# Nanobody variants against a Pseudomonas histidine kinase

Target, a Pseudomonas histidine kinase (possibly one domain of it): MDDDDAKHGNVRTFQQDAKRLLAVADDCMAHLHLIANDPDACRCLGTALAALVRRSALAGVDEVTRHAEQLRYLLYGACQQRCLAGPVLPCAQACLTLLAWQLELLDPQTCRIGLDEQEQHRLLDDLTSALYLAGLRGHPSRSPLAFSRAAEDP

Starting nanobody, numbered sequentially along the chain: QVQLQESGGGLVQAGGSLRVSCAASGRTSSIHGTAWFRQAPGKEREFLAAMSKQGTTLYGDSVRGRFTISRDYAKNSVDLQLDGLRPEDTAVYYCAALAKEVVGGYTTFVLYWGQGTQVTVSS

The predicted pose of the binder on its target:
């Protein structure tokens, strides 16, 4: 058995572990819809994402590592500022769902995902915008010029 | 468990259009997202488009701008509109659903596949 076969087995093992970690993260998000900024849910979410970043980096899956790390940083900040509530939650959930599809699209032989990064960037921008607006609501001089986004939920 | 059934495939001339539909049955409340893939003979399965439960869409590079994923609320289906079809689009088109389930005592994501629907594009 050569190194390529062992590498492919490592990526498949990572995929199985990561699906469980994402399901845990999704459960934490569901809890946050019930109890905004719950410290236990925030800690659970942070732990799951940190493990995902670590496991994806060890498996050499750079696209997943980048996406998960960007999401982890944004959500850690949101938890610290107690902004993980309201319109932030659907944006964060959309990012987790994209991670799940990226994991399913990952080719363990090439370690590539055949999906450009445009949607990833759009979802992270949406989350960032929602966090910025949530921070403004917590500031006494909230901006009245916040732009609305088009409704696209079914 | 979730069962998926594709429909709407067929024969069409180059430049034509088709709409393929994916109907889900069974434990559909567990579905987090639905996607379309295709596989031509001798080729690997290719991602085309996905739609999350919240309506967020993604598209693969090869079909961006030509295919459109949408939800039909009347039929409870996730459809893929195939426009500007070319002979190289000839393939079996598969629906897939990403669901959350308990497996071995742990909650995890599980992918379900449909049987596929043939799309053939003639010159």
């Amino acid at each position: 058995m050569d190194d390529d076969d062992a590498k492919h087995g490592n990526v498949r093992t990572f995929q199985q572990d990561a699906k469980r970690l994402l399901a845990v993260a999704d459960d934490c998000m569901a809890h946050l819809h019930l109890i905004a900024n719950d410290p236990d849910a925030c800690r659970c979410l942070g732990t799951a994402l940190a493990a995902l970043v670590r496991r994806s980096a060890l498996a050499g899956v750079d696209e997943v590592t980048r996406h998960a790390e960007q999401l982890r940083y944004l959500l850690y900040g949101a938890c610290q500022q107690r902004c993980l509530a309201g319109p932030v939650l659907p944006c964060a959930q959309a990012c987790l769902t994209l991670l799940a599809w990226q994991l399913e699209l990952l080719d363990p032989q090439t370690c590539r995902i055949g999906l450009d990064e445009q949607e990833q960037h759009r979802l992270l921008d949406d989350l960032t915008s929602a966090l910025y607006l949530a921070g403004l609501r917590g500031h006494p001089s909230r901006s009245p010029l916040a732009f609305s986004r088009a409704a696209e939920d079914p | 468990q979730v069962q998926l059934q594709e429909s709407g495939g067929g024969l069409v001339q180059a430049g034509g259009s088709l709409r393929v539909s994916c109907a889900a049955s069974g434990r559909t409340s567990s579905i987090h997202g639905t996607a379309w893939f295709r596989q031509a003979p001798g080729k690997e399965r290719e991602f085309l488009a996905a739609m999350s439960k919240q309506g967020t869409t993604l598209y693969g590079d090869s079909v961006r701008g030509r295919f459109t994923i949408s939800r039909d609320y009347a039929k409870n289906s996730v459809d893929l509109q195939l426009d500007g079809l070319r002979p190289e689009d000839t393939a079996v088109y598969y629906c897939a659903a990403l669901a959350k389930e308990v497996v071995g005592g742990y909650t995890t994501f599980v992918l379900y596949w449909g049987q596929g629907t043939q799309v053939t594009v003639s010159s």

All structures and outcomes here are computed predictions, and none has been measured.

## L58I

Binder Leu58, in CDR2, rests against target Leu98 and Glu119. What happens when it becomes isoleucine?

Result: Predicted binding is about the same, so the starting design remains the parent sequence. Ile58 keeps the contact with target Leu98 but not Glu119, suggesting that either hydrophobic shape serves here.

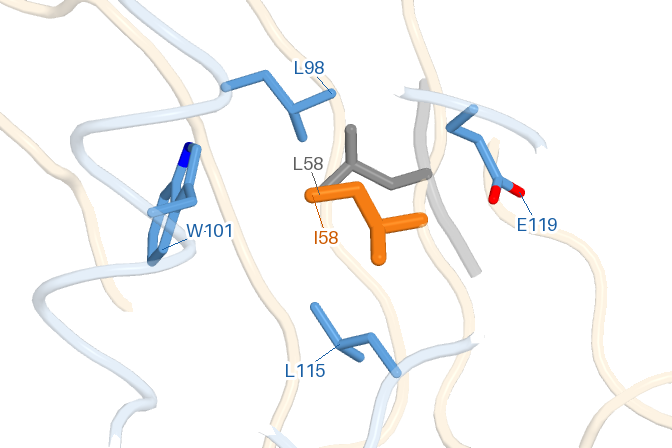
L58I near target Leu98, Trp101 and Glu119, with the old side chain gray, the new one orange and target residues blue. In every panel, a dashed line is a polar contact in that particular model; the description keeps to bonds found in a majority of the models.

## T56V

Binder Thr56, in CDR2, only grazes target Ala94 and Leu123. How does the similarly sized, nonpolar valine compare?

Result: There is no real difference in predicted binding, and the parent sequence stays. Val56 settles against both residues, but binder Phe37 loses contact with target Trp101, which may offset the gain.

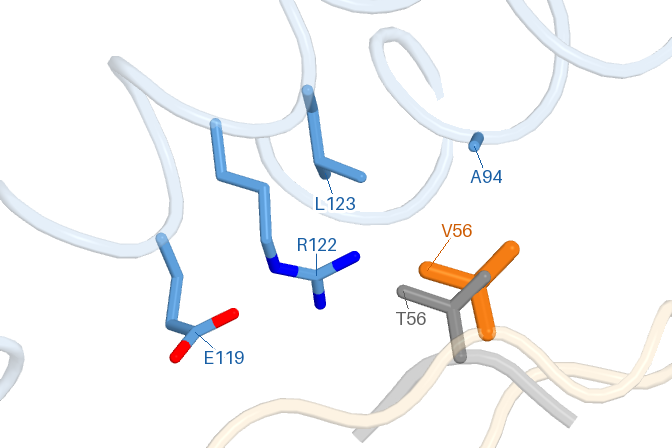
T56V beside target Ala94, Glu119, Arg122 and Leu123.

## A35L + Q54R + T57M

Binder Ala35, in CDR1, lies against target Trp101. In CDR2, Gln54 brushes target Gln93 and Thr97, and Thr57 brushes target Arg122. What does enlarging all three do?

Result: Predicted binding is much weaker, and the variant is dropped. No reliable pose emerges. Leucine may crowd target Trp101, though the changes cannot be judged separately.

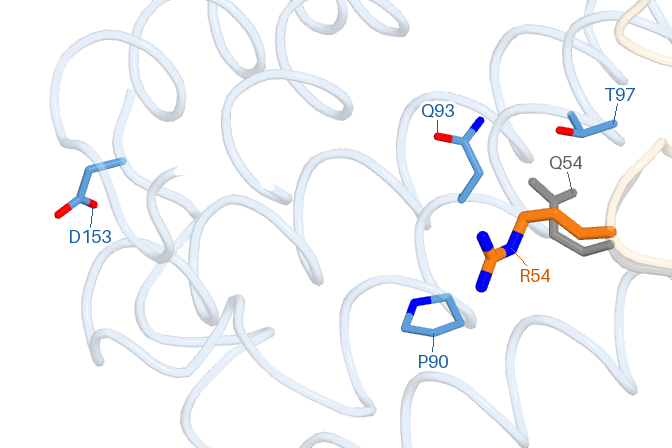
Q54R with target Pro90, Gln93 and Thr97.

## S52G + L98F + F109Y

Binder Ser52, in CDR2, skims target Thr97. In CDR3, binder Leu98 meets target Ala100, Trp101 and Glu104, while Phe109 nestles among target Leu22, Ala23, Asp26 and Ala100. How does this combination fare?

Result: The variant has far weaker predicted binding and cannot be placed with confidence. The larger ring at 98 or the added hydroxyl at 109 might not fit these close quarters.

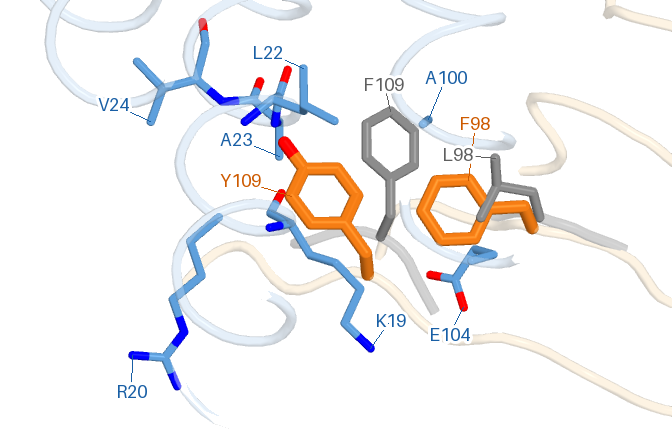
F109Y and L98F laid onto the parent's pose, near target Leu22, Ala23, Ala100 and Glu104.

## H32Y + Q54Y + F109W

Binder His32, in CDR1, hydrogen-bonds to target Asp26. Gln54 lightly touches target Gln93 and Thr97, and Phe109 occupies the patch around target Leu22 and Ala100. What follows from larger aromatics at each position?

Result: Binding is predicted to be much weaker, so the parent sequence stands. Without a dependable pose the cause is uncertain, but tryptophan may be too large for the phenylalanine's site.

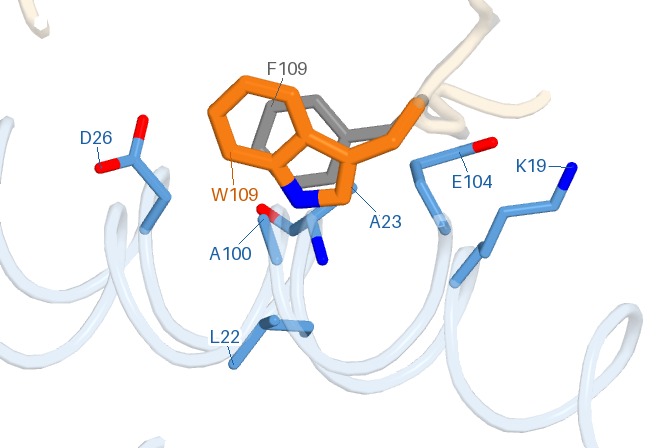
F109W among target Leu22, Ala23, Asp26 and Ala100.

## L58F + Y106F + F109E

Binder Leu58 contacts target Leu98 and Glu119, Tyr106 in CDR3 leans on target Arg20, and Phe109 meets target Leu22, Ala23, Asp26 and Ala100. What if the first two become phenylalanine and the last glutamate?

Result: Predicted binding becomes far weaker, with no trustworthy pose, and the changes are discarded. One plausible cause is putting a negative charge into a mostly nonpolar site beside target Asp26.

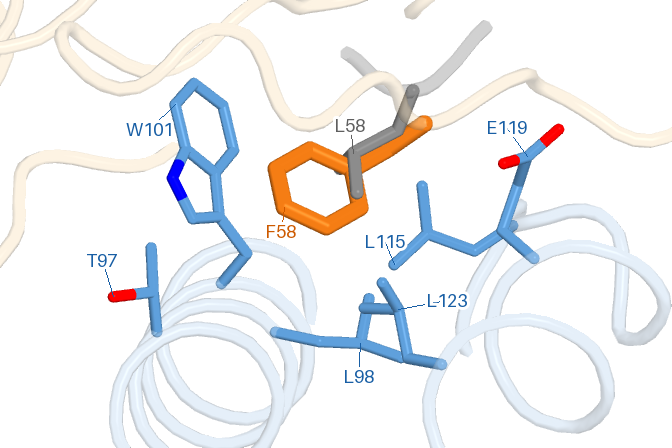
L58F near target Leu98, Trp101, Glu119 and Leu123.

## H32R + G33S + T107S

In CDR1, binder His32 hydrogen-bonds to target Asp26 and Gly33 scarcely reaches target Trp101. In CDR3, Thr107 rests on target Ala23. What do an arginine and two serines bring?

Result: Predicted binding is much stronger, and this variant becomes the parent sequence. Arg32 forms a salt bridge with target Asp26, Ser33 lies against and hydrogen-bonds to target Trp101, and Ser107 only skims target Arg20 and Ala23. The new polar contacts probably help, although no change is tested alone.

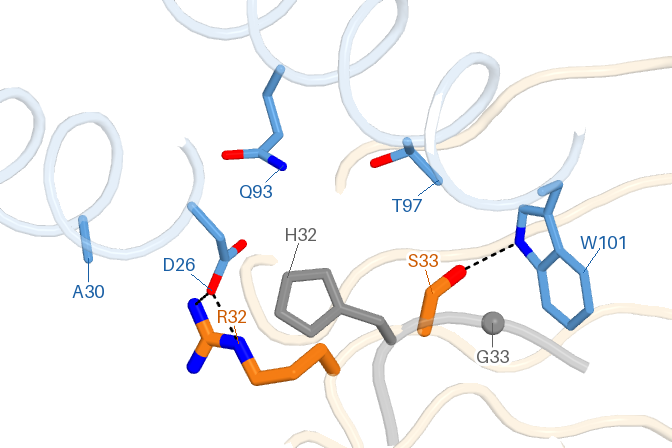
H32R and G33S with target Asp26, Thr97 and Trp101.

## L58I

In the current parent sequence, binder Leu58 touches target Ala94, Thr97, Leu98 and Leu123. What does isoleucine do in this setting?

Result: Predicted binding is stronger, and the change is kept. Ile58 holds those contacts and adds target Glu119, while binder Ser52 and Gln54 now meet target Gln93 and His33, respectively. The same change was neutral earlier, so its value seems to depend on how CDR2 is seated.

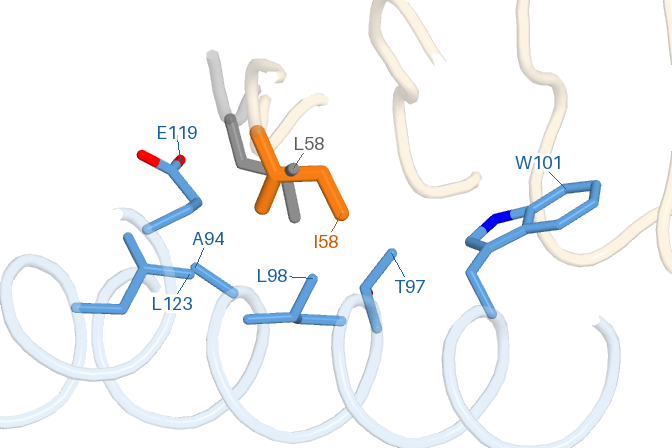
L58I among target Ala94, Thr97, Leu98, Glu119 and Leu123.

## S33V + A50G + Y59T

Binder Ser33 hydrogen-bonds to target Trp101, which Ala50 in CDR2 also touches. The backbone of binder Tyr59 hydrogen-bonds to target Glu119. How does replacing all three turn out?

Result: Much weaker binding is predicted, with no reliable placement, and the variant is set aside. Valine lacks serine's hydroxyl and glycine lacks alanine's methyl, so the hold on target Trp101 may suffer.

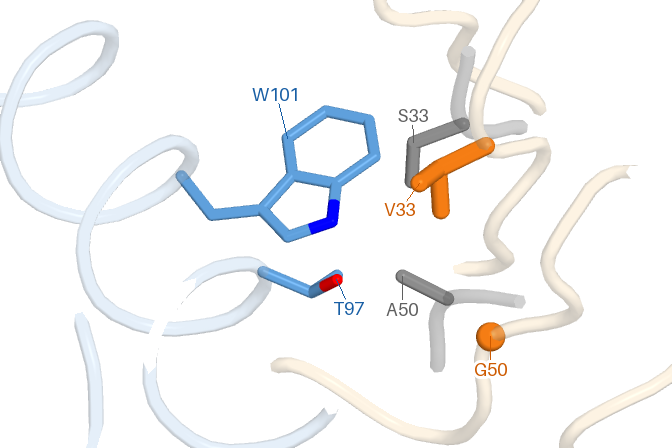
S33V and A50G beside target Thr97 and Trp101.

## T56W + A97M + S107D

Binder Thr56 now sits against target Pro90, Gln93 and Ala94. In CDR3, Ala97 grazes target Trp101, and Ser107 grazes target Arg20 and Ala23. What comes of adding bulk and a charge?

Result: The parent sequence stays, as predicted binding is far weaker. Trp56 contacts target Ala94 and Leu123, Met97 remains marginal, and Asp107 approaches the like-charged target Asp27. Binder Ser52, Gln54 and Ile58 lose contact with target Gln93, His33 and Ala94, respectively, suggesting that tryptophan unsettles CDR2.

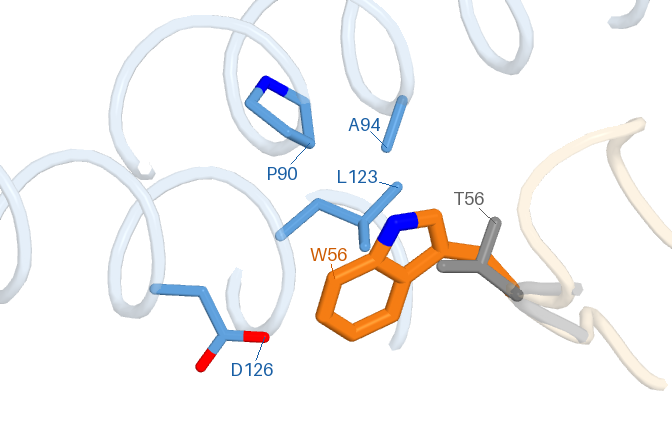
T56W near target Pro90, Ala94 and Leu123, with the parent laid onto the variant's pose.

## Y59F + S107T + L111I

Binder Tyr59 bonds through its backbone to target Glu119, Ser107 skims target Arg20 and Ala23, and Leu111 in CDR3 contacts target Trp101 and Glu104. What is the effect of these substitutions?

Result: Predicted binding is essentially unchanged, and the variant is not adopted. The contacts persist, and binder Gln54 gains one with target Gln93. A backbone bond presumably has no need of tyrosine's hydroxyl.

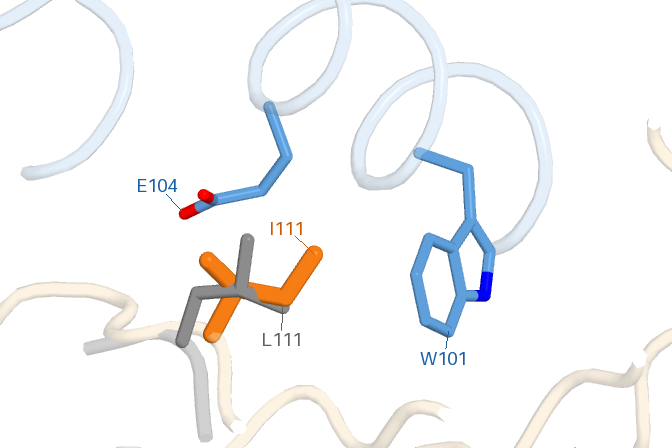
L111I beside target Trp101 and Glu104.

## R32G + S107D + L111A

Binder Arg32 forms a salt bridge with target Asp26, Ser107 brushes target Arg20 and Ala23, and Leu111 lies on target Trp101 and Glu104. What if two side chains shrink and position 107 turns acidic?

Result: Binding is predicted to be stronger, making this the parent sequence. Gly32 hardly reaches target Asp26, Asp107 sits near the like-charged target Asp27, and Ala111 keeps only target Glu104. Binder Ser33 loses its packing against target Trp101, and binder Tyr59 loses its backbone bond.

These local effects do not explain the gain. Elsewhere, binder Phe47 reaches target Leu98, Thr108 meets target Lys19, and Phe109 forms a backbone-to-backbone hydrogen bond with that lysine. Smaller side chains may let the nanobody settle differently.

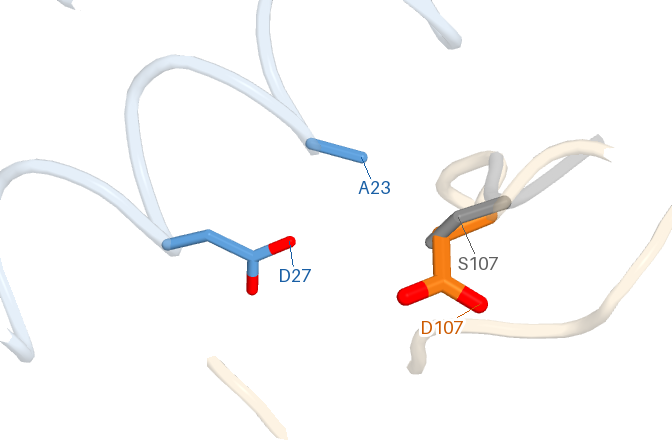
S107D with target Ala23 and Asp27.

## T34Y + I58R + K100A

Binder Thr34, in CDR1, grazes target Trp101, and Ile58 fills the patch around target Leu98 and Leu123. Lys100, in CDR3, touches target Ala23 and forms salt bridges with target Asp26 and Asp27. How does this variant compare?

Result: Its predicted binding is much weaker, and it is dropped. Tyr34 and Ala100 make no steady contact. Arg58 touches target Ala94 and Leu123 and pairs with target Asp126, but lies near the positive target Arg122. Framework contacts rearrange, and binder Ser33 loses its hydrogen bond. Removing the lysine's salt bridges and charging a hydrophobic position could both contribute.

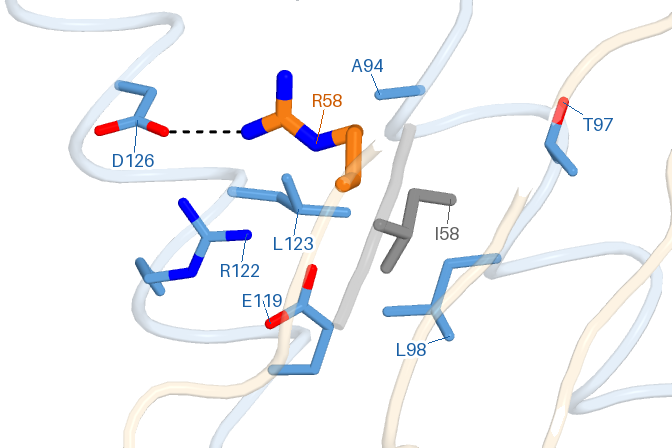
I58R among target Ala94, Arg122, Leu123 and Asp126.

## G32A + L98P + D107P

Binder Gly32 just reaches target Asp26, binder Leu98 contacts target Ala100, Trp101 and Glu104, and Asp107 lies near target Asp27. What do an alanine and two prolines do?

Result: Predicted binding is far weaker, leaving the parent sequence in place. Ala32 has no stable contact, Pro98 only brushes target Trp101, and Pro107 skims target Arg20 and Ala23. The pose shifts, and binder Phe47, Ser52 and Thr56 lose contacts. The prolines may distort CDR3 as well as removing the leucine's packing.

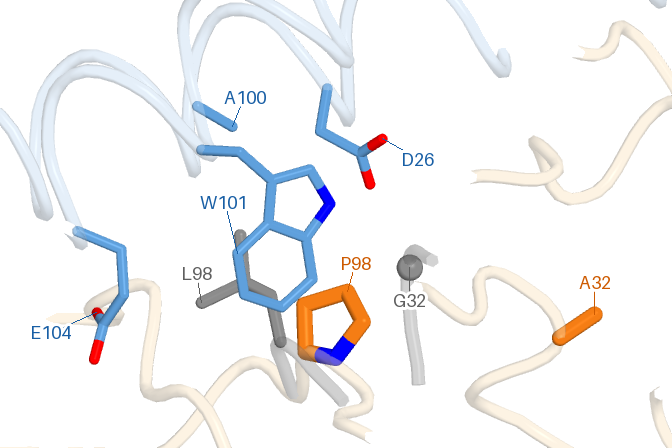
L98P and G32A near target Asp26, Ala100, Trp101 and Glu104.

## Y106F

Binder Tyr106 leans on target Arg20. What happens without its hydroxyl?

Result: Predicted binding holds about level, and the parent sequence is retained. Phe106 makes the same contact, so the ring appears sufficient.

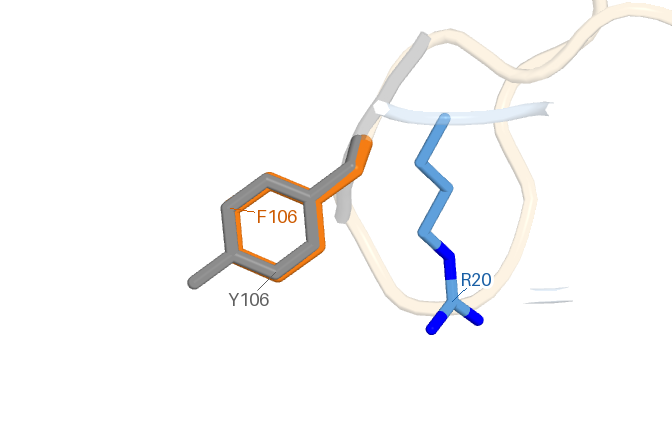
Y106F beside target Arg20.

## G32Q + I58E + T108D

Binder Gly32 grazes target Asp26, Ile58 contacts target Ala94, Thr97, Leu98, Glu119 and Leu123, and Thr108 in CDR3 meets target Lys19 and Arg20. How do a glutamine and two acids fare?

Result: The prediction is for much weaker binding, with no dependable pose, and the changes are not kept. Glutamate may be poorly suited to a largely hydrophobic patch beside target Glu119, though the other changes could share responsibility.

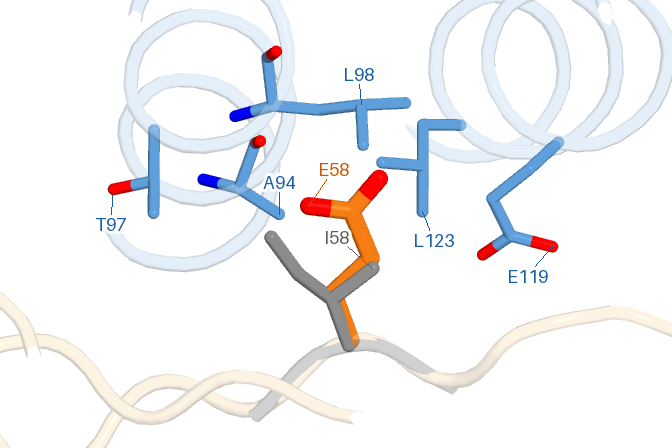
I58E laid onto the parent's pose, near target Ala94, Leu98, Glu119 and Leu123.

## H32G + G33S + L58I + T107D + L111A

The best design overall carries these changes, and its predicted binding is much stronger than that of the starting nanobody, with a confidently modelled interface.

Final sequence: QVQLQESGGGLVQAGGSLRVSCAASGRTSSIGSTAWFRQAPGKEREFLAAMSKQGTTIYGDSVRGRFTISRDYAKNSVDLQLDGLRPEDTAVYYCAALAKEVVGGYDTFVAYWGQGTQVTVSS

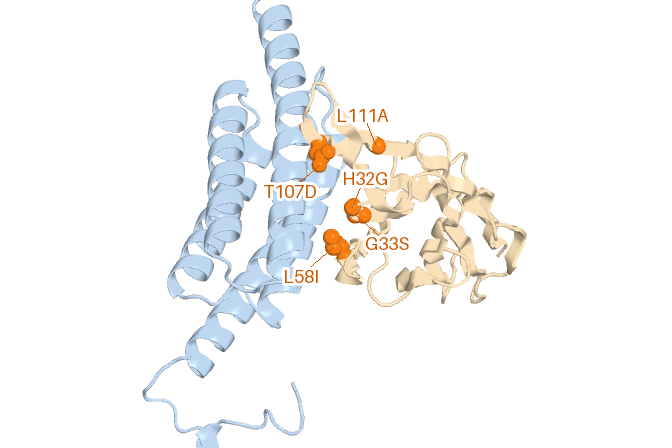
The whole final complex, with the target pale blue, the binder pale orange and side chains that differ from the start as orange spheres.

What does this target want from a binder? The predictions favor surrounding target Trp101 with a hydrogen-bonding serine at binder position 33 and nonpolar support from binder Ala35, Phe37 and Leu98. They also favor isoleucine at 58, against target Leu98 and Leu123. This is the only change that helps when made alone, and only after earlier changes. In CDR3, the best design keeps Lys100 opposite target Asp26 and Asp27, Phe109 against target Leu22, Ala23 and Ala100, and an aromatic ring at 106 on target Arg20. Binder positions 32 and 111 can be small, and 107 accepts serine, threonine or aspartate.

The predictions disfavor variants with a charge at binder position 58, tryptophan at 56, prolines at 98 and 107, or replacements for Ser33, Lys100 or Phe109. Each of these cautions comes from combined changes, so none is established individually.